Researcher: The target is ribosome maturation factor RimM from Lactococcus lactis subsp. cremoris.

Target sequence: MFEEIFTQDDEKNEQFDVGVFLRKHDNFRLYEMTDERGRLLSISVINDEAITKIVKKDDYLDYIEFYKNSLEKVNTYDPLKLRQNFDVERFNFSKLKGQLVNTLYGDEEFWDLSEVIEVNDKTITLKAVETPLFSTVNGIEKDLPLENFVTIEILSVELELLSKKLGYRTYGK

Starting minibinder: RAELQRAILAAIDEGDYPRLARLYSEYATAKGFRPPPRFTESQLRFIAAEVRYNATRGRHPRDQ

Computed backbone of the complex, before any changes:
Amino acid sequence: MFEEIFTQDDEKNEQFDVGVFLRKHDNFRLYEMTDERGRLLSISVINDEAITKIVKKDDYLDYIEFYKNSLEKVNTYDPLKLRQNFDVERFNFSKLKGQLVNTLYGDEEFWDLSEVIEVNDKTITLKAVETPLFSTVNGIEKDLPLENFVTIEILSVELELLSKKLGYRTYGK
Amino acid sequence: RAELQRAILAAIDEGDYPRLARLYSEYATAKGFRPPPRFTESQLRFIAAEVRYNATRGRHPRDQ
């Protein structure tokens, strides 16, 4: 069952996430997220304390559910089998070590791509990912409190493709 | 860091590419990159597109 998830300032920006709630893990909610056409976009966690509103039923969600159901009939909802291969019950932040993630931290305005260097009980250490435009000098953000993240994208079509291109592992592999 | 991100988005919205270049160099340095001494115009257009994408990443517009 799809939900509309609003985080801080989303109501003013008229934007929201759409996902199926999978499980609560600590202070985070694990979601199977979709795009505007009901395709699986990602497996992500959203900080429960960052959520300002959840809508569980409206015409837009019926529209998204119609698209998902139609895409499943032709096997294009989740062609990379991201959800099928994701073990919801065994999710743990420590398992992110060594993979790429996209994150939205604190009151930041746009997402960043990072490599997870280390995960401790309540913190995560992220490293900037070298790109064709930039070489790195030392791009490590050490011991960022997990509670300060709004969202962490764990698995997605983008992360799967980028990880293959750049030589990173993906979640669970 | 958030203030710098807001200034970057404002520069993009205003089409102020000289200011975007200065702000993004500062941002990239803070992230631990070595920005080039000068961005080309095509690099700035790429940066603007990437920043806009990551500002609205995965979000659904409310009937817009």

Modeller: All structures and outcomes here are computed predictions, not laboratory measurements.

Researcher: The first round changes the binder by V51->S. Is that bad news for binding?

Modeller: No, predicted binding rises, and this becomes the running best. Serine keeps valine's contact with target F110, and binder A55, also in helix 3, now reaches that ring. A smaller side chain may let the helix settle closer.

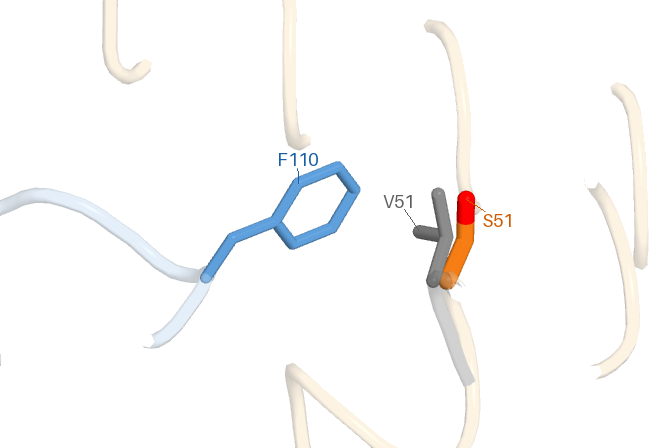
V51->S beside target F110, with the old side chain gray, the new one orange and target residues blue. The close-ups each come from a single predicted structure, whose polar contacts are dashed; the text counts only contacts that most of the models share.

Researcher: Is binding diminished in the L9->P + R34->Q variant?

Modeller: Yes, greatly, in the prediction. Position 9 in helix 1 loses target E109 and F110. Loop position 34 still touches target V137 but loses its backbone hydrogen bond to S135, and binder G32 loses its backbone bonds too. Proline probably disrupts the helix, though this round cannot separate the mutations.

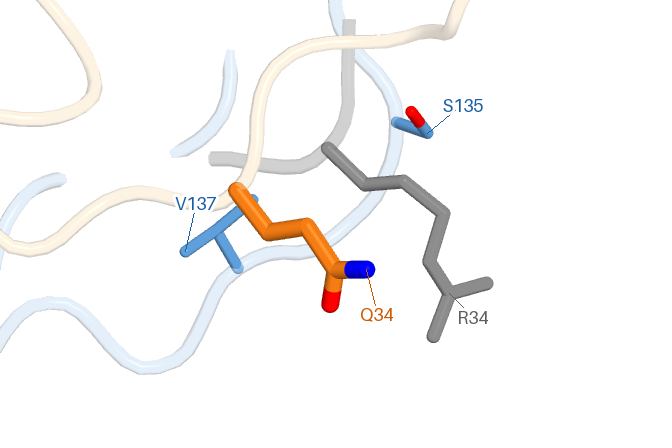
R34->Q with target S135 and V137.

Researcher: Is binding worse or better with F46->E + H60->Q?

Modeller: Better, as modelled, and both join the running best. Position 46 in helix 3 gives up contact with target L133. In the binder's tail, glutamine keeps histidine's hydrogen bonds to target F16, T34 and Y60, while binder R59 gains one to target T7. Neither mutation can be credited alone.

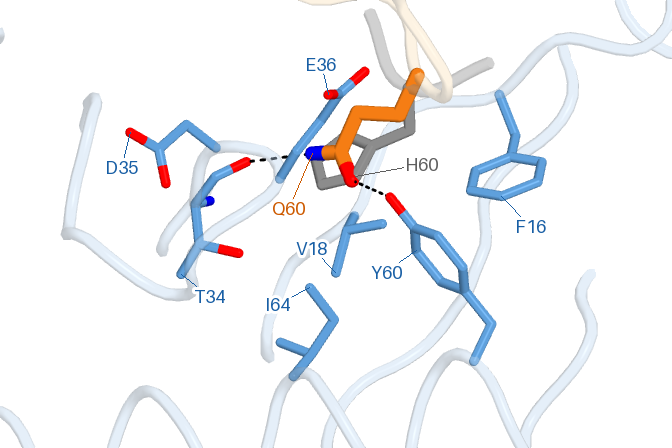
H60->Q among target F16, V18, T34, D35, E36, Y60 and I64.

Researcher: Tell me whether Q5->K + R57->K affects binding.

Modeller: It seems to: predicted binding weakens. In helix 1, K5 gains salt bridges to target E108 and D112 but loses glutamine's hydrogen bond to the E109 backbone. In the tail, K57 keeps the bridges to target E153 and E158 but loses N102. Matching charges is apparently not enough, though either mutation could be responsible.

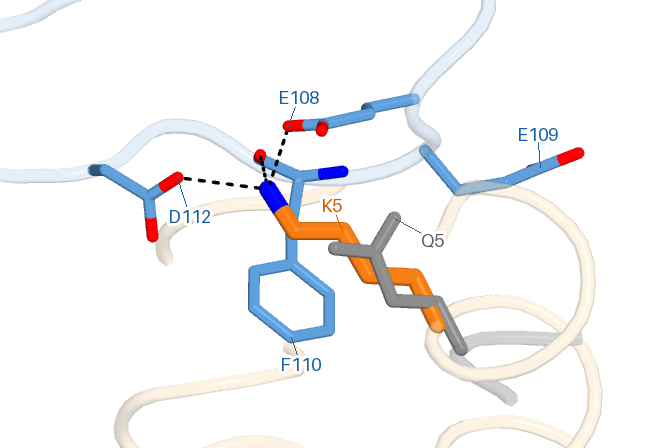
Q5->K with target E108, E109, F110 and D112.

Researcher: Frankly, is I8->W bad news?

Modeller: Yes, computed binding suffers badly. Both side chains touch target F110 from helix 1, but with tryptophan, binder Y27 loses that ring and binder Q5 loses its hydrogen bond to target E108. The bulky indole likely crowds its neighbours.

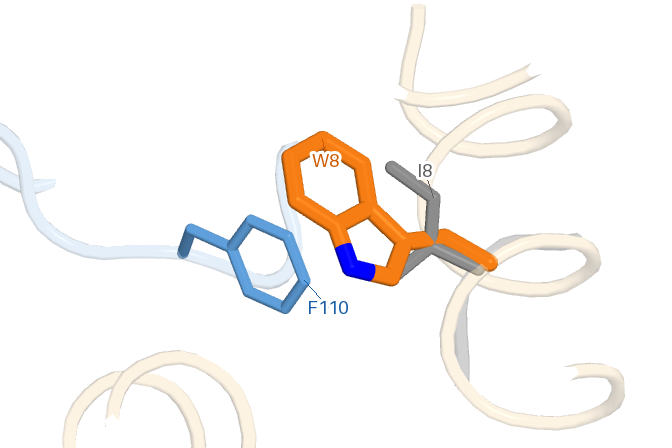
I8->W beside target F110.

Researcher: Is binding diminished in the R34->A variant?

Modeller: No, it is predicted to be undiminished, and the running best stays. Alanine loses contact with target V137 but keeps the backbone hydrogen bond to S135. The side chain seems dispensable, which points toward proline as the problem in L9->P + R34->Q.

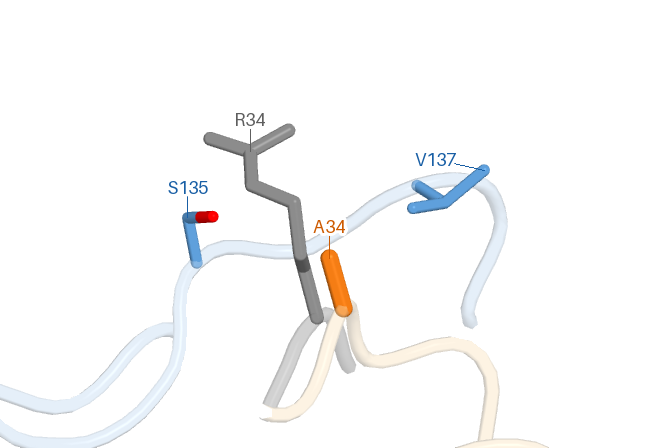
R34->A with target S135 and V137.

Researcher: Is binding worse or better with R1->M + A28->L?

Modeller: Neither; the prediction is about unchanged, so neither is kept. At the binder's N-terminus, methionine rests against target E108, which arginine only grazes in the running best. In helix 2, leucine meets target F134 as alanine does, so the added bulk brings no evident benefit.

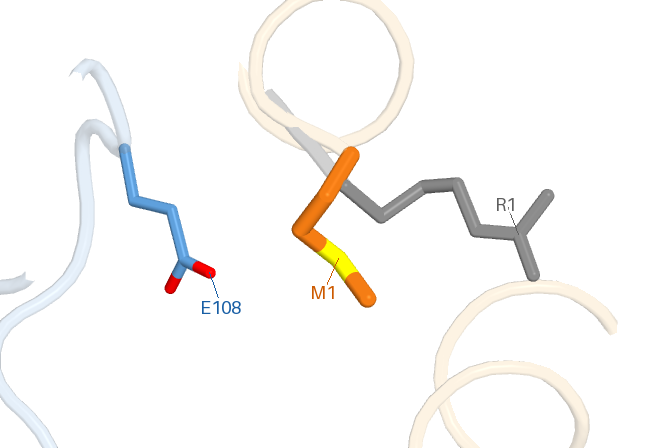
R1->M beside target E108.

Researcher: Tell me whether S51->W affects binding.

Modeller: It seems to: modelled binding weakens sharply. Tryptophan still touches target F110, but binder I8 loses that contact and binder Q5 loses its hydrogen bond to target E108. With serine ahead of valine and tryptophan far behind, this position appears to have little room.

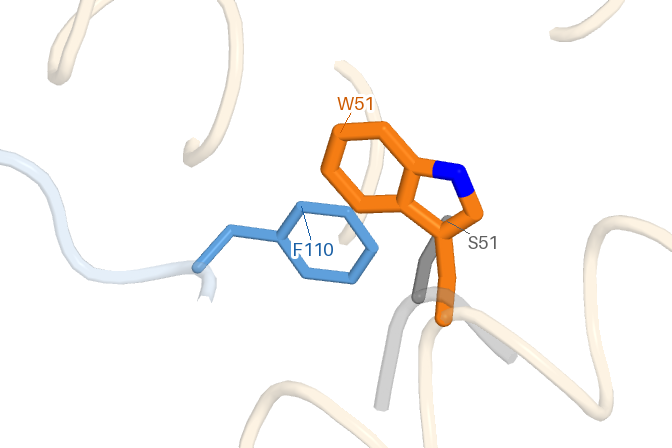
S51->W beside target F110.

Researcher: Is L9->V bad news for binding?

Modeller: Yes, predicted binding suffers. Leucine spans target E109 and F110, whereas valine reaches only F110. Valine is shorter and less comfortable in a helix, and either property could contribute.

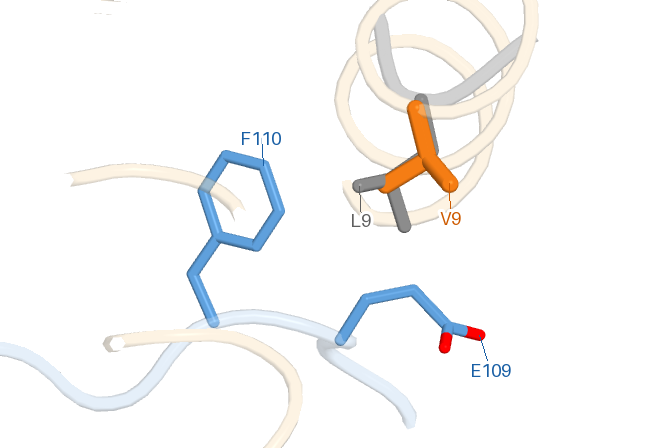
L9->V with target E109 and F110.

Researcher: Is binding diminished with L9->V + N54->G?

Modeller: Yes, the computed drop is large. Valine again misses target E109. At the end of helix 3, asparagine lies against target F110 and makes a backbone hydrogen bond with W111, while glycine only brushes them. Since L9->V alone costs less, glycine seems to add harm, perhaps by loosening the backbone.

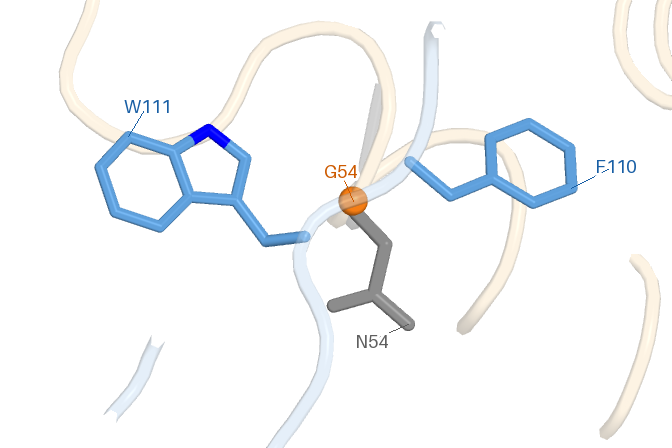
N54->G with target F110 and W111.

Researcher: Is binding worse or better with D63->E?

Modeller: Neither, by the prediction, so D63 stays. Near the binder's C-terminus, aspartate hardly reaches target E36, and glutamate finds no lasting partner. The position seems peripheral.

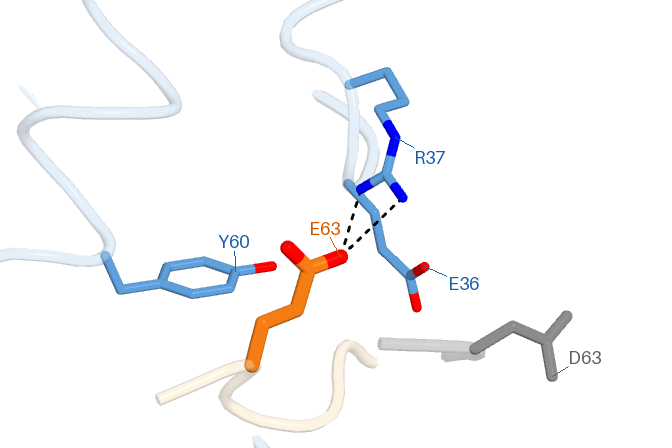
D63->E near target E36, R37 and Y60, with the old binder laid onto the new pose.

Researcher: Tell me whether R6->K affects binding.

Modeller: It doesn't appear to in the prediction, and R6 stays. Lysine still leans on target E109 from helix 1 but lacks arginine's salt bridge, suggesting that this bridge adds little.

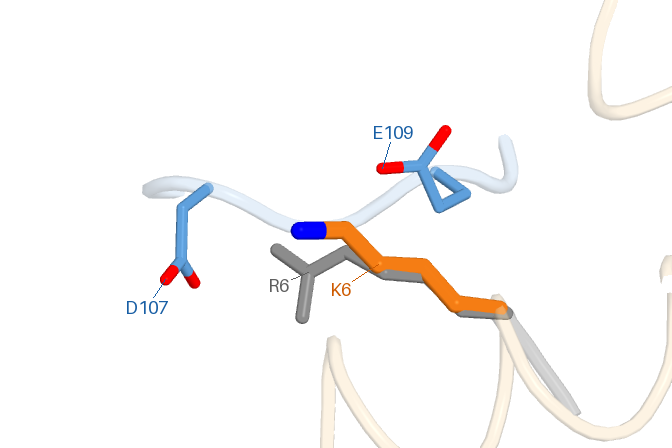
R6->K with target D107 and E109.

Researcher: Plainly put, is N54->L bad news?

Modeller: No, predicted binding rises, and leucine enters the running best. It keeps the contact with target F110 and the backbone hydrogen bond to W111, and now also nestles against W111. A nonpolar side chain plausibly suits these aromatic neighbours better than an amide.

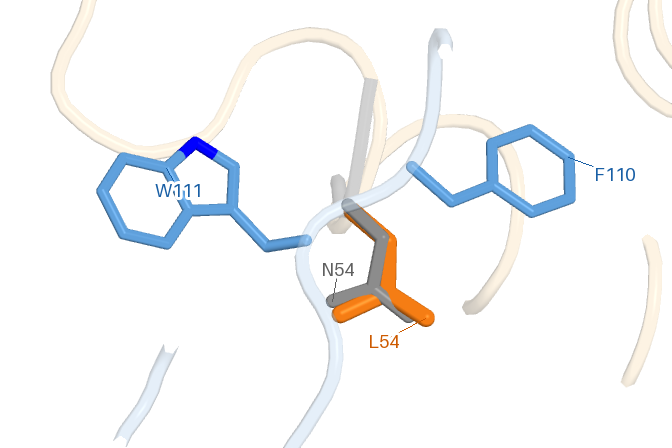
N54->L with target F110 and W111.

Researcher: Is binding diminished in the Q43->I variant?

Modeller: Yes, modelled binding is diminished. Glutamine in helix 3 touches target L133 and isoleucine does not. Binder I47 and F39 also lose target L133 and F134, respectively, so the branched side chain may shift this whole patch.

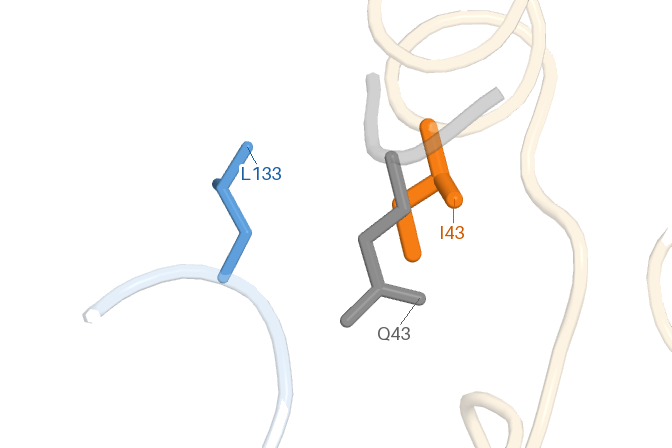
Q43->I beside target L133.

Researcher: Is binding worse or better with R1->K?

Modeller: Neither; expected binding is about the same, and R1 stays. In the current running best, arginine forms salt bridges with target E108, D112 and E141. Lysine touches E108 and bridges only to E141, so the full network seems unnecessary.

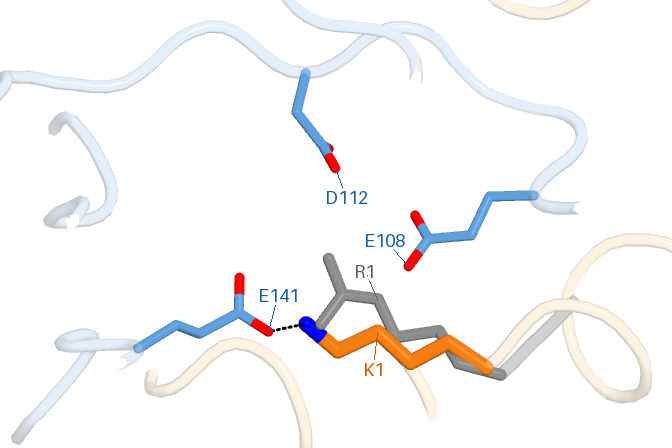
R1->K with target E108, D112 and E141.

Researcher: Tell me whether F39->Y affects binding.

Modeller: Not noticeably in the prediction, so F39 stays. Tyrosine in this loop keeps the contact with target F134 and adds L133. The site seems to accept the hydroxyl without rewarding it.

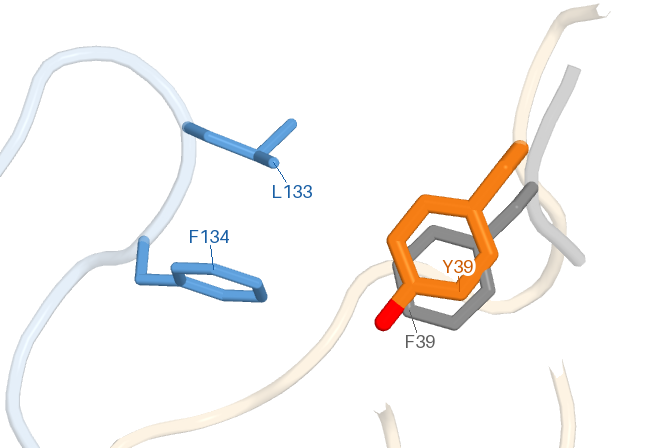
F39->Y with target L133 and F134.

Researcher: Is R57->S bad news for binding?

Modeller: Yes, predicted binding suffers greatly. Serine still touches target W111 and adds a backbone hydrogen bond there, but loses N102 and the salt bridges to E153 and E158. That acidic pair likely needs a long, positive side chain.

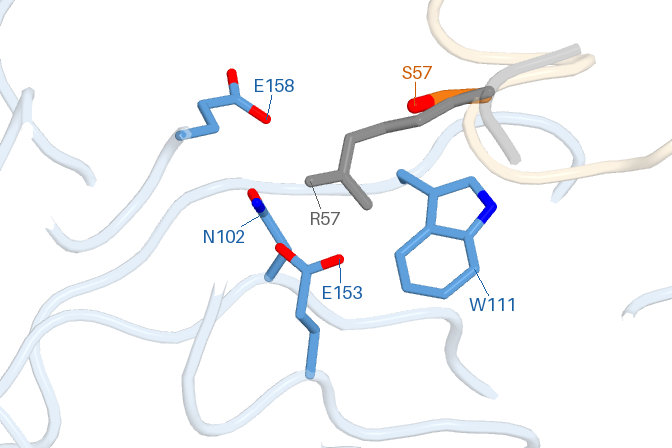
R57->S with target N102, W111, E153 and E158.

Researcher: Which design is best overall?

Modeller: The one carrying F46->E + V51->S + N54->L + H60->Q. It is predicted to bind far better than the start, and its interface is modelled with confidence.

Final sequence: RAELQRAILAAIDEGDYPRLARLYSEYATAKGFRPPPRFTESQLREIAAESRYLATRGRQPRDQ

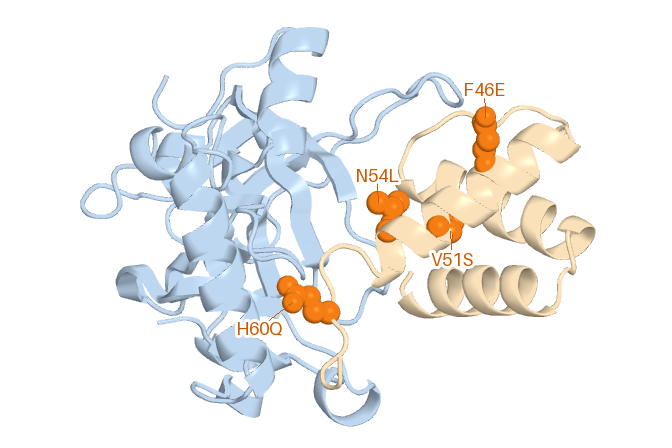
The final complex, with the target pale blue, the binder pale orange and side chains that differ from the start as orange spheres.

Researcher: What does this target want from a binder?

Modeller: The predictions favor a close fit around target F110 and W111. On the binder, that means isoleucine over tryptophan at 8, leucine at 9 and 54, and a small residue such as serine at 51. They also favor binder R57 facing target E153 and E158. Binder Q5 and Q60 hydrogen-bond to the target's backbone, though both are varied only alongside other mutations.

A second patch, target L133 and F134, is covered by binder aromatics Y24, F33 and F39 along with Q43 and I47, while the backbone of binder G32 and R34 pairs with the adjoining target loop. Binder positions 1, 6, 28, 34, 39 and 63 each tolerate at least one substitution.

The predictions disfavor tryptophan at 8 or 51, valine at 9, isoleucine at 43 and serine at 57, and probably also the helix breakers proline at 9 and glycine at 54.